Client: My target is a DUF3717 domain-containing protein from Burkholderiales: MADITLTELEAAINYWRSVSPAAGDEMKLCREASALSRPYALMIVEHASSVSLTALDDAARSAWEAYQRHRG

My starting binder is this nanobody: QVQLQESGGGLVQPGGSLRLSCAASGFTSALQVYSWVRQAPGEGREWVSAILIGAGDTYYADSVKGRFTIARDNVKNTLYLLMDSLKSDDTAVYYCARYSLNSPTGKIYYIWGQGTQVTVSS

In silico complex, binder last:
Amino acid sequence: MADITLTELEAAINYWRSVSPAAGDEMKLCREASALSRPYALMIVEHASSVSLTALDDAARSAWEAYQRHRG
Amino acid sequence: QVQLQESGGGLVQPGGSLRLSCAASGFTSALQVYSWVRQAPGEGREWVSAILIGAGDTYYADSVKGRFTIARDNVKNTLYLLMDSLKSDDTAVYYCARYSLNSPTGKIYYIWGQGTQVTVSS
């Protein structure tokens, strides 16, 4: 069971930013990127290096798993 | 080098309000994380609020939820902490912090300002 590293989470956020850019707001994140941004921001302020897949909420887990399917 | 300067601290009575400001060099990336961190005498630093620039979503430690609000002004390049319903336990030096991720190593780096004193006393 692999944990998700902070850098992998950042890559997932950037994937969703590229495929679902927010229209009309230059700094707004789409729903999937927003869902992933919470664990990312909390890991940053708490100085955590990884998070388990089971610790993600449903929206974040779905966004992560869809990103993983894209990677192949 | 990015420099952060905090201001707006002072002495207030319990139940009072303050607005802290943090002059930053600019908000240039959707993945920049800024936070307010405080340190009471004899204690370690404790994050109290954070914002991820691109999401605009805000995060709060349980100890301050409902009382503190983090906000930003992109025109002035300024981060704010609005503090309401202040309690003596909120007495601390408050720092503004900016975080950077070194993607190859996964190491998190941060810089702090010099801090601003908040004292809540009757």
């Amino acid at each position: 069971m692999a944990d998700i590293t902070l850098t992998e989470l950042e890559a997932a956020i950037n994937y969703w930013r590229s495929v679902s850019p927010a229209a009309g707001d230059e700094m707004k994140l789409c729903r999937e990127a927003s869902a992933l941004s919470r664990p990312y921001a909390l890991m940053i302020v708490e100085h955590a290096s990884s998070v388990s897949l089971t610790a993600l909420d449903d929206a974040a887990r779905s966004a992560w798993e869809a990103y993983q399917r894209h990677r192949g | 080098q990015v420099q952060l300067q905090e201001s707006g601290g002072g002495l207030v009575q319990p139940g009072g309000s303050l607005r802290l400001s943090c002059a930053a060099s600019g908000f240039t990336s959707a993945l920049q994380v800024y936070s307010w961190v405080r340190q009471a005498p004899g204690e370690g630093r404790e994050w109290v609020s954070a914002i991820l620039i691109g999401a605009g979503d805000t995060y709060y430690a349980d100890s301050v939820k409902g009382r503190f609000t983090i906000a930003r002004d992109n025109v002035k390049n300024t981060l704010y902490l609005l503090m309401d319903s202040l309690k003596s336990d909120d007495t601390a030096v408050y720092y503004c912090a900016r975080y950077s991720l070194n993607s190859p190593t996964g190491k998190i780096y941060y810089i702090w300002g010099q801090g601003t004193q908040v004292t809540v006393s009757s």

Where do they meet?

Consultant: Mostly on the target's helices. Numbering each chain sequentially, the binder's CDR2 lies against target Ser37, Arg38, Tyr40 and Ala41, while CDR3 reaches Leu6, Thr7, Glu10 and Ile44. CDR1 and framework Trp47 also make contact. Every structure and verdict here comes from computation, not measurement.

Client: What does A30K/G54H/S103E do?

Consultant: Predicted binding is about unchanged, so the starting design remains the parent sequence. His54 settles against target Met27, but Lys30 finds no steady partner, and Glu103 trades a hydrogen bond to target Glu10 for a like charge beside it. The effects may cancel.

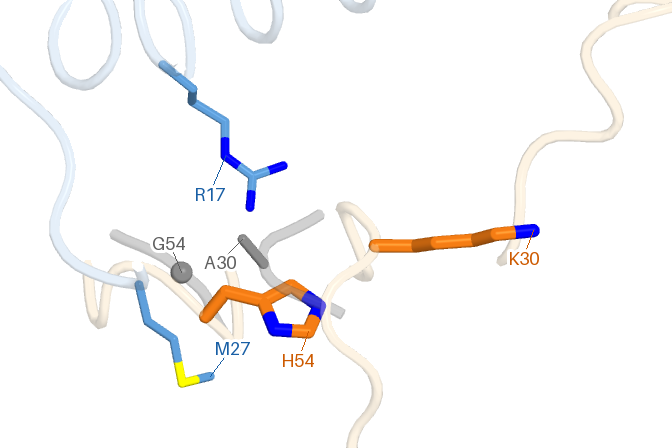
G54H and A30K near target Arg17 and Met27, with old side chains gray, new ones orange and target residues blue. Throughout, dashed lines are the polar contacts of just the one model drawn; the text goes by what most predictions agree on, which may be fewer bonds.

Client: And A50W/S103N?

Consultant: That mutant is predicted to weaken binding and is dropped. It cannot be placed reliably, so contacts offer no explanation. Tryptophan may be too large where Ala50 grazes target Val45, but Ser103 changes too.

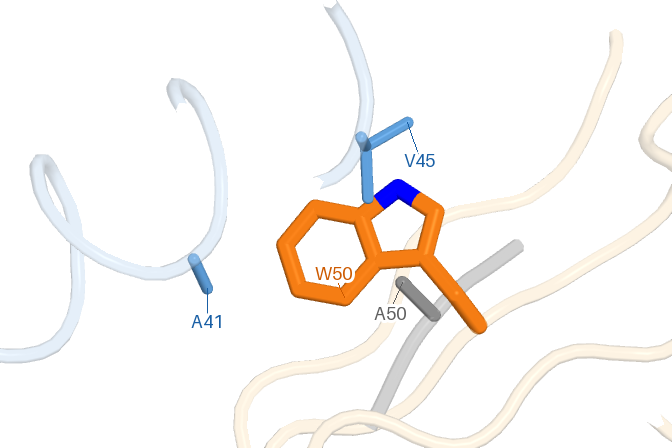
A50W beside target Ala41 and Val45.

Client: What about L52I/Y59N/L101F?

Consultant: It is predicted to strengthen binding and becomes the parent sequence. Ile52 keeps target Ser37 and Tyr40 but leaves Ala41. Asn59 gives up tyrosine's hydrogen bond to target Ser37 for one to the Arg38 backbone. Phe101 covers target Leu6, Thr7 and Glu10 as leucine does, perhaps more fully with its broad ring. No single replacement can take the credit.

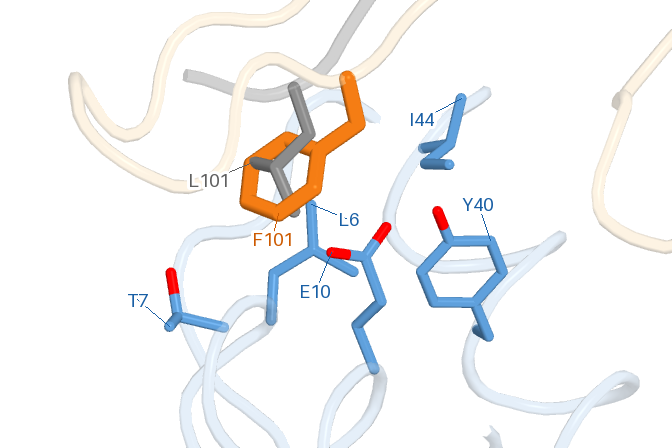
L101F among target Leu6, Thr7, Glu10, Tyr40 and Ile44.

Client: And N59Y alone?

Consultant: Restoring tyrosine is predicted to boost binding, and it is kept. The backbone hydrogen bond goes, but the ring rests on target Arg38, Ala41 and Leu42. Broad packing seems worth more here, suggesting that the previous mutant gains despite Asn59.

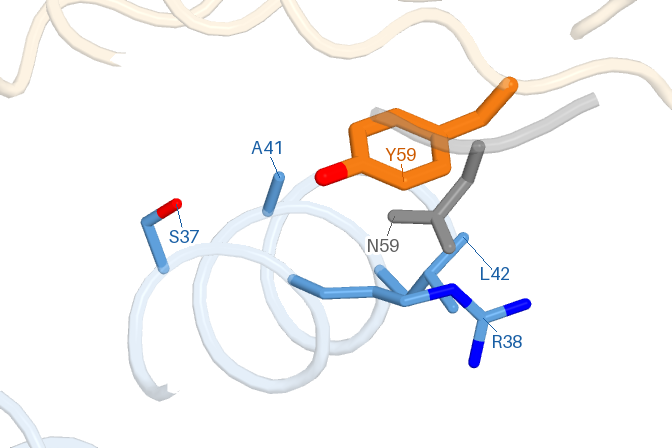
N59Y with target Ser37, Arg38, Ala41 and Leu42.

Client: How does L31Y/I52Y/G54D fare?

Consultant: It is predicted to destabilize the complex severely, and no dependable structure emerges. In the parent sequence, which stays, Leu31 and Ile52 both lie against target Tyr40, and Gly54 shares a backbone hydrogen bond with target Leu29. Two added rings could crowd that region.

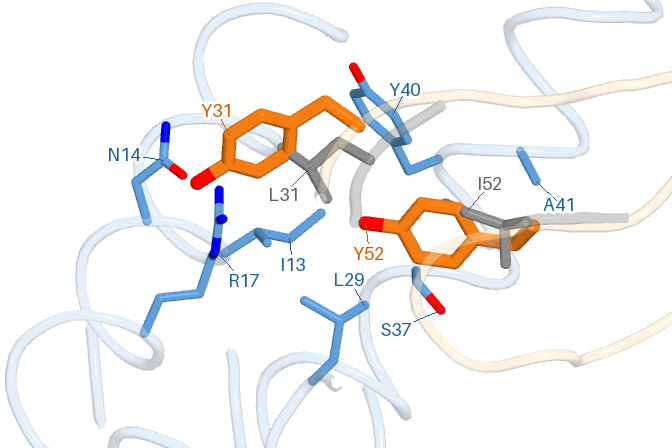
L31Y and I52Y overlaid on the parent's pose, near target Ile13, Leu29, Ser37 and Tyr40.

Client: What of F101N/G106I/Y110R?

Consultant: It is expected to hurt badly and is discarded. Asn101 hydrogen-bonds to target Glu10 but surrenders the ring's packing there and on Leu6 and Thr7. Ile106 has no lasting contact, and Arg110 adds a hydrogen bond to target His47. The new polar bonds probably cannot repay the lost nonpolar contact.

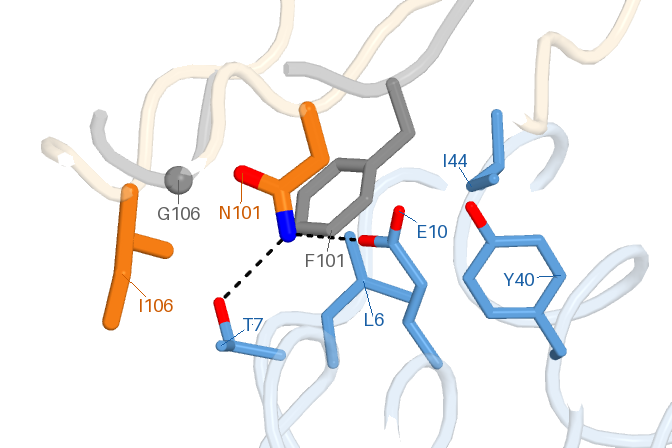
F101N and G106I with target Leu6, Thr7 and Glu10.

Client: And I52V/G54F/S103N?

Consultant: This is predicted to diminish binding, so the parent sequence stands. The shorter Val52 loses its packing on target Ser37, Tyr40 and Ala41. Phe54 reaches target Ile13 and Arg17 but forfeits glycine's bond to Leu29, while Asn103 bonds to target Glu10 instead of Thr7. A looser CDR2 fit is a plausible cause.

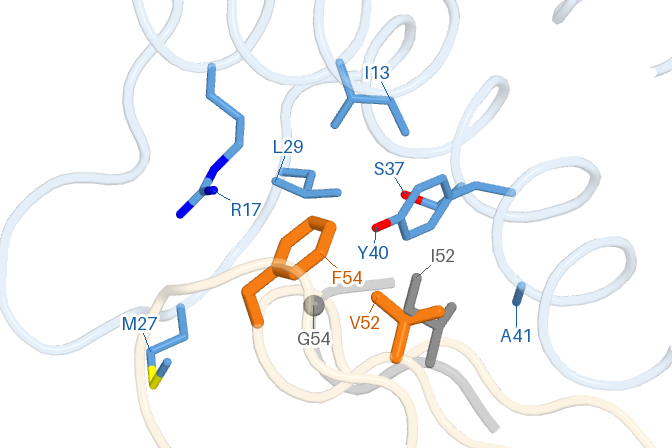
G54F and I52V with target Ile13, Arg17, Leu29, Ser37 and Tyr40.

Client: What happens with A30H/G54E/D57N?

Consultant: Little change is expected, and it is not adopted. His30 and Asn57 gain hydrogen bonds to target Arg17 and Ser34, respectively. These may offset losing Ala30's packing and Gly54's backbone bond on the target loop around Leu29.

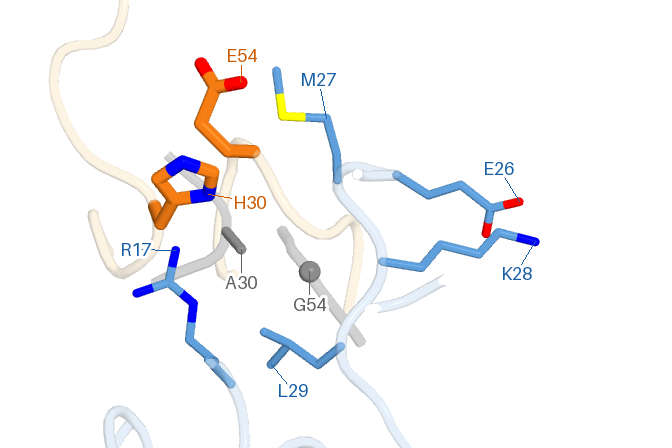
A30H and G54E near target Arg17, Met27 and Leu29.

Client: How about F27I/V33A/Y99R/F101I?

Consultant: It is predicted to weaken binding greatly and is set aside. Without a trustworthy pose, the cause is uncertain. Shrinking binder Val33 and Phe101 may leave gaps, and Arg99 would bring charge to the target's nonpolar Ile44 and Val45.

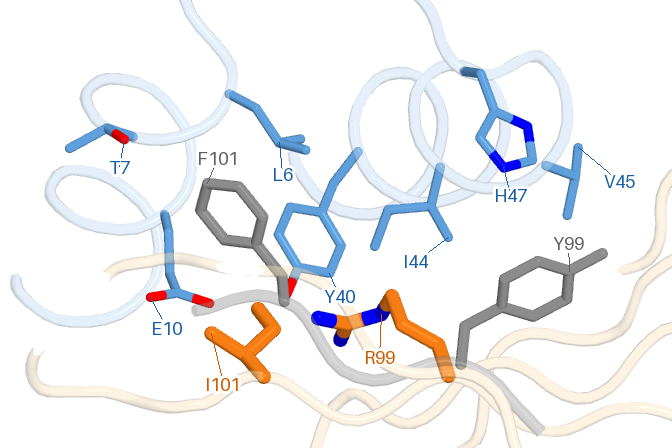
Y99R and F101I overlaid on the parent's pose, near target Leu6, Ile44 and Val45.

Client: And S29D/Y99I?

Consultant: The pair is predicted to stabilize the complex and is carried forward. Where binder Ser29 only brushes target Met27, aspartate forms a salt bridge with Arg17. Ile99 keeps target Ile44 while releasing Val45, and binder Asp57 now pairs with target Arg38. Charge matching may contribute, though neither replacement is isolated.

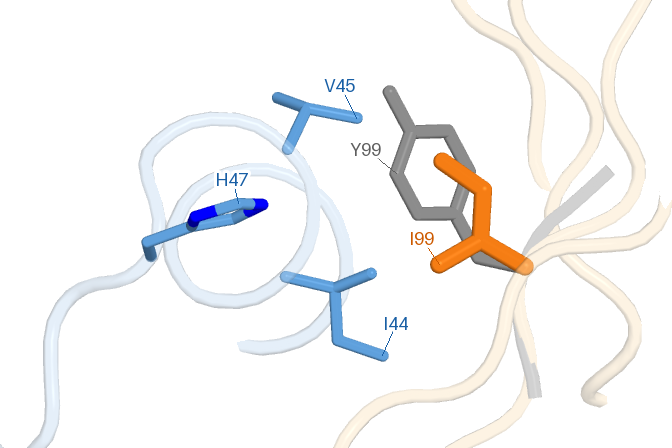
Y99I beside target Ile44, Val45 and His47.

Client: What does I52L/I53V/F101Y give?

Consultant: It is predicted to diminish binding sharply and is not kept. Leu52 exchanges target Tyr40 for Ala41, and Val53, like isoleucine, just skims target Met27. Tyr101 shifts from target Glu10 to Tyr40 and hydrogen-bonds to Thr7. These modest shifts do not readily explain so large a drop.

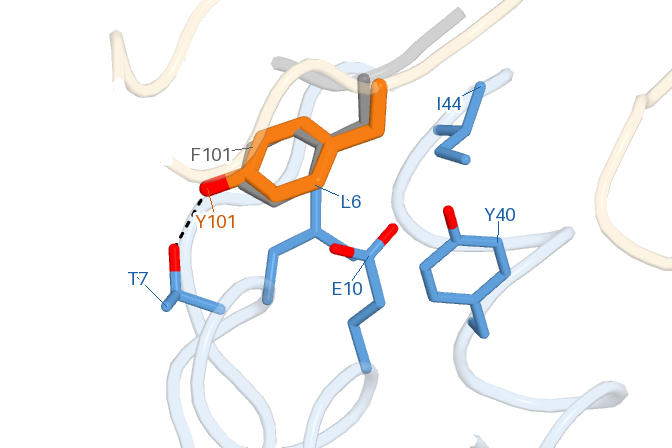
F101Y among target Leu6, Thr7, Glu10 and Tyr40.

Client: What about A30P/I53V/G56S/I108L?

Consultant: It is expected to help and becomes the parent sequence. Pro30 keeps alanine's contacts with target Met27 and Leu29, possibly stiffening CDR1, and Leu108 sits more firmly on target Ile44. Val53 and Ser56 make little or no contact. Binder Leu31 gains target Glu10, although the salt bridge to target Arg17 disappears. The credit belongs to the set.

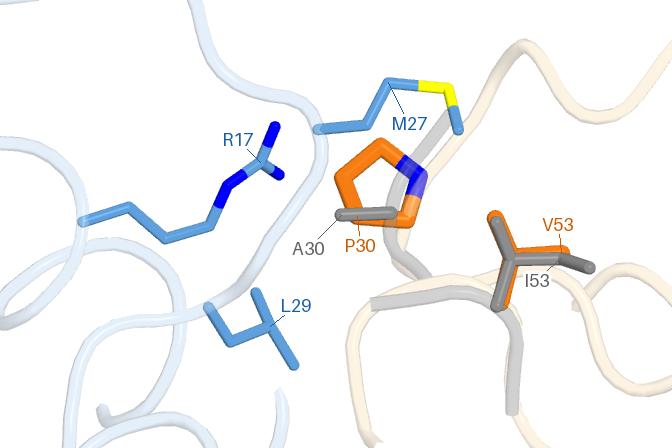
A30P and I53V with target Arg17, Met27 and Leu29.

Client: And F27Y/L31K?

Consultant: That mutant is predicted to destabilize the complex greatly and is dropped. Tyr27 holds no steady contact. Lys31 hydrogen-bonds to target Asn14, but loses leucine's packing on Glu10 and Ile13 and puts positive charge beside Arg17. Repulsion and lost packing are the likely costs.

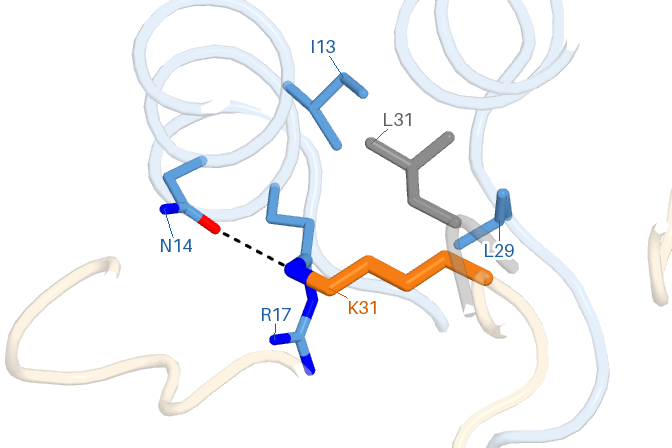
L31K, with the parent overlaid on the new pose, near target Ile13, Asn14, Arg17 and Leu29.

Client: How does D57F/F101W do?

Consultant: Predicted binding holds about level, and the parent sequence stays. Phe57 gives up the salt bridge to target Arg38 but lies against it and Ser34. Trp101 keeps target Leu6, leaves Tyr40 and hydrogen-bonds to Thr7. These look like even trades.

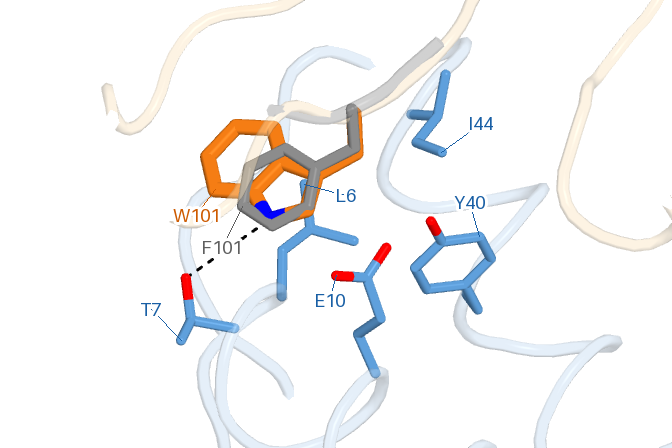
F101W with target Leu6, Thr7 and Tyr40.

Client: What of T28V/L31K/Y59T/I99V?

Consultant: It is expected to hurt severely and is discarded. Lys31 now forms a salt bridge with target Glu10, yet again leaves Ile13 and sits near Arg17. Thr59 retains target Leu42 but loses Arg38 and Ala41. Val28 gains target Met27 and Val99 keeps target Ile44, so binder positions 31 and 59 are the likelier causes.

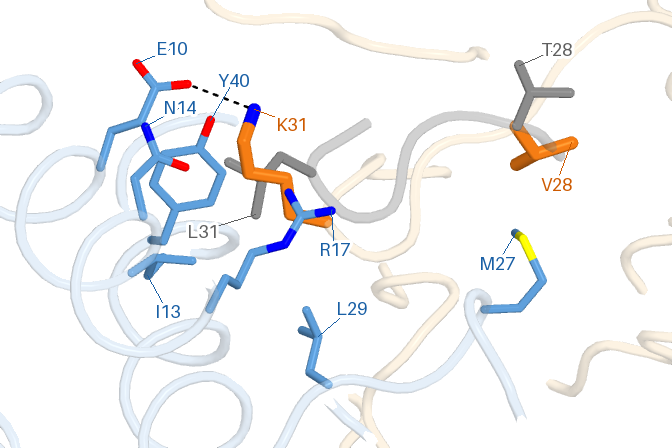
L31K and T28V near target Glu10, Ile13, Arg17 and Met27.

Client: And T58R/F101Y/P104A/Y109H?

Consultant: It is predicted to leave binding much the same and is not adopted. Binder positions 58, 104 and 109 lack stable contacts before and after. Tyr101 keeps target Leu6 and Thr7, adding a hydrogen bond to the latter while losing Tyr40. Since Tyr101 is tolerated here and Val53 is in the parent sequence, suspicion for I52L/I53V/F101Y falls on Leu52, though the backgrounds differ.

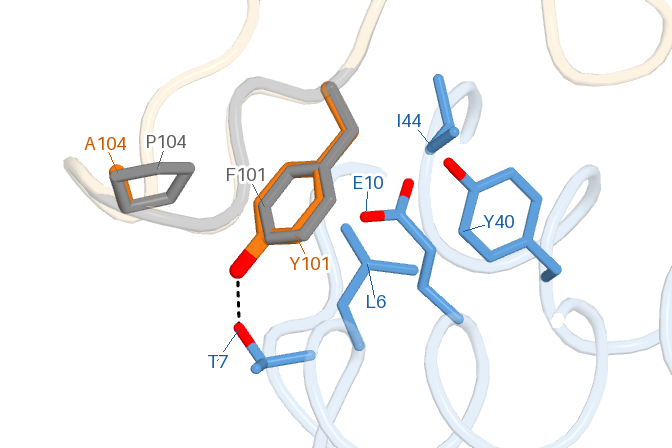
F101Y and P104A with target Leu6, Thr7, Glu10 and Tyr40.

Client: Which design is best overall?

Consultant: The one carrying S29D/A30P/L52I/I53V/G56S/Y99I/L101F/I108L, which has a confidently modelled interface and is predicted to bind far better than the start: QVQLQESGGGLVQPGGSLRLSCAASGFTDPLQVYSWVRQAPGEGREWVSAIIVGASDTYYADSVKGRFTIARDNVKNTLYLLMDSLKSDDTAVYYCARISFNSPTGKLYYIWGQGTQVTVSS

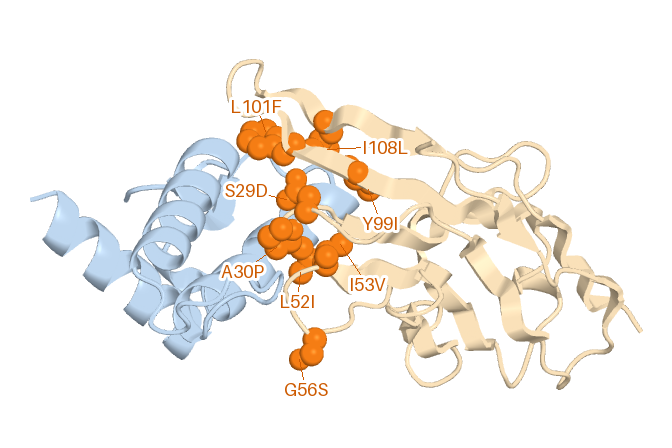
The final complex, with the target pale blue, the binder pale orange and side chains that differ from the start as orange spheres.

Client: So what does this target want from a binder?

Consultant: The predictions favor closely fitted, mostly nonpolar side chains. The clearest case is Tyr59, spanning target Arg38, Ala41 and Leu42. From combined replacements, they also appear to favor Leu31 against target Ile13 and Leu29, Ile52 against target Ser37 and Tyr40, and an aromatic ring at 101 over target Leu6 and Thr7. Aliphatic residues at binder positions 33, 99 and 108 surround target Ile44, while Pro30 and Gly54 meet the target's Leu29 loop. Salt bridges to the target's arginines seem welcome but dispensable.

The predictions argue against lysine at binder position 31, small polar residues at 59 or 101, and reshaping Ile52. With less certainty, they discourage added bulk at 31 or 50 and arginine at 99. An extra hydrogen bond is not expected to make up for lost packing at the heart of this interface.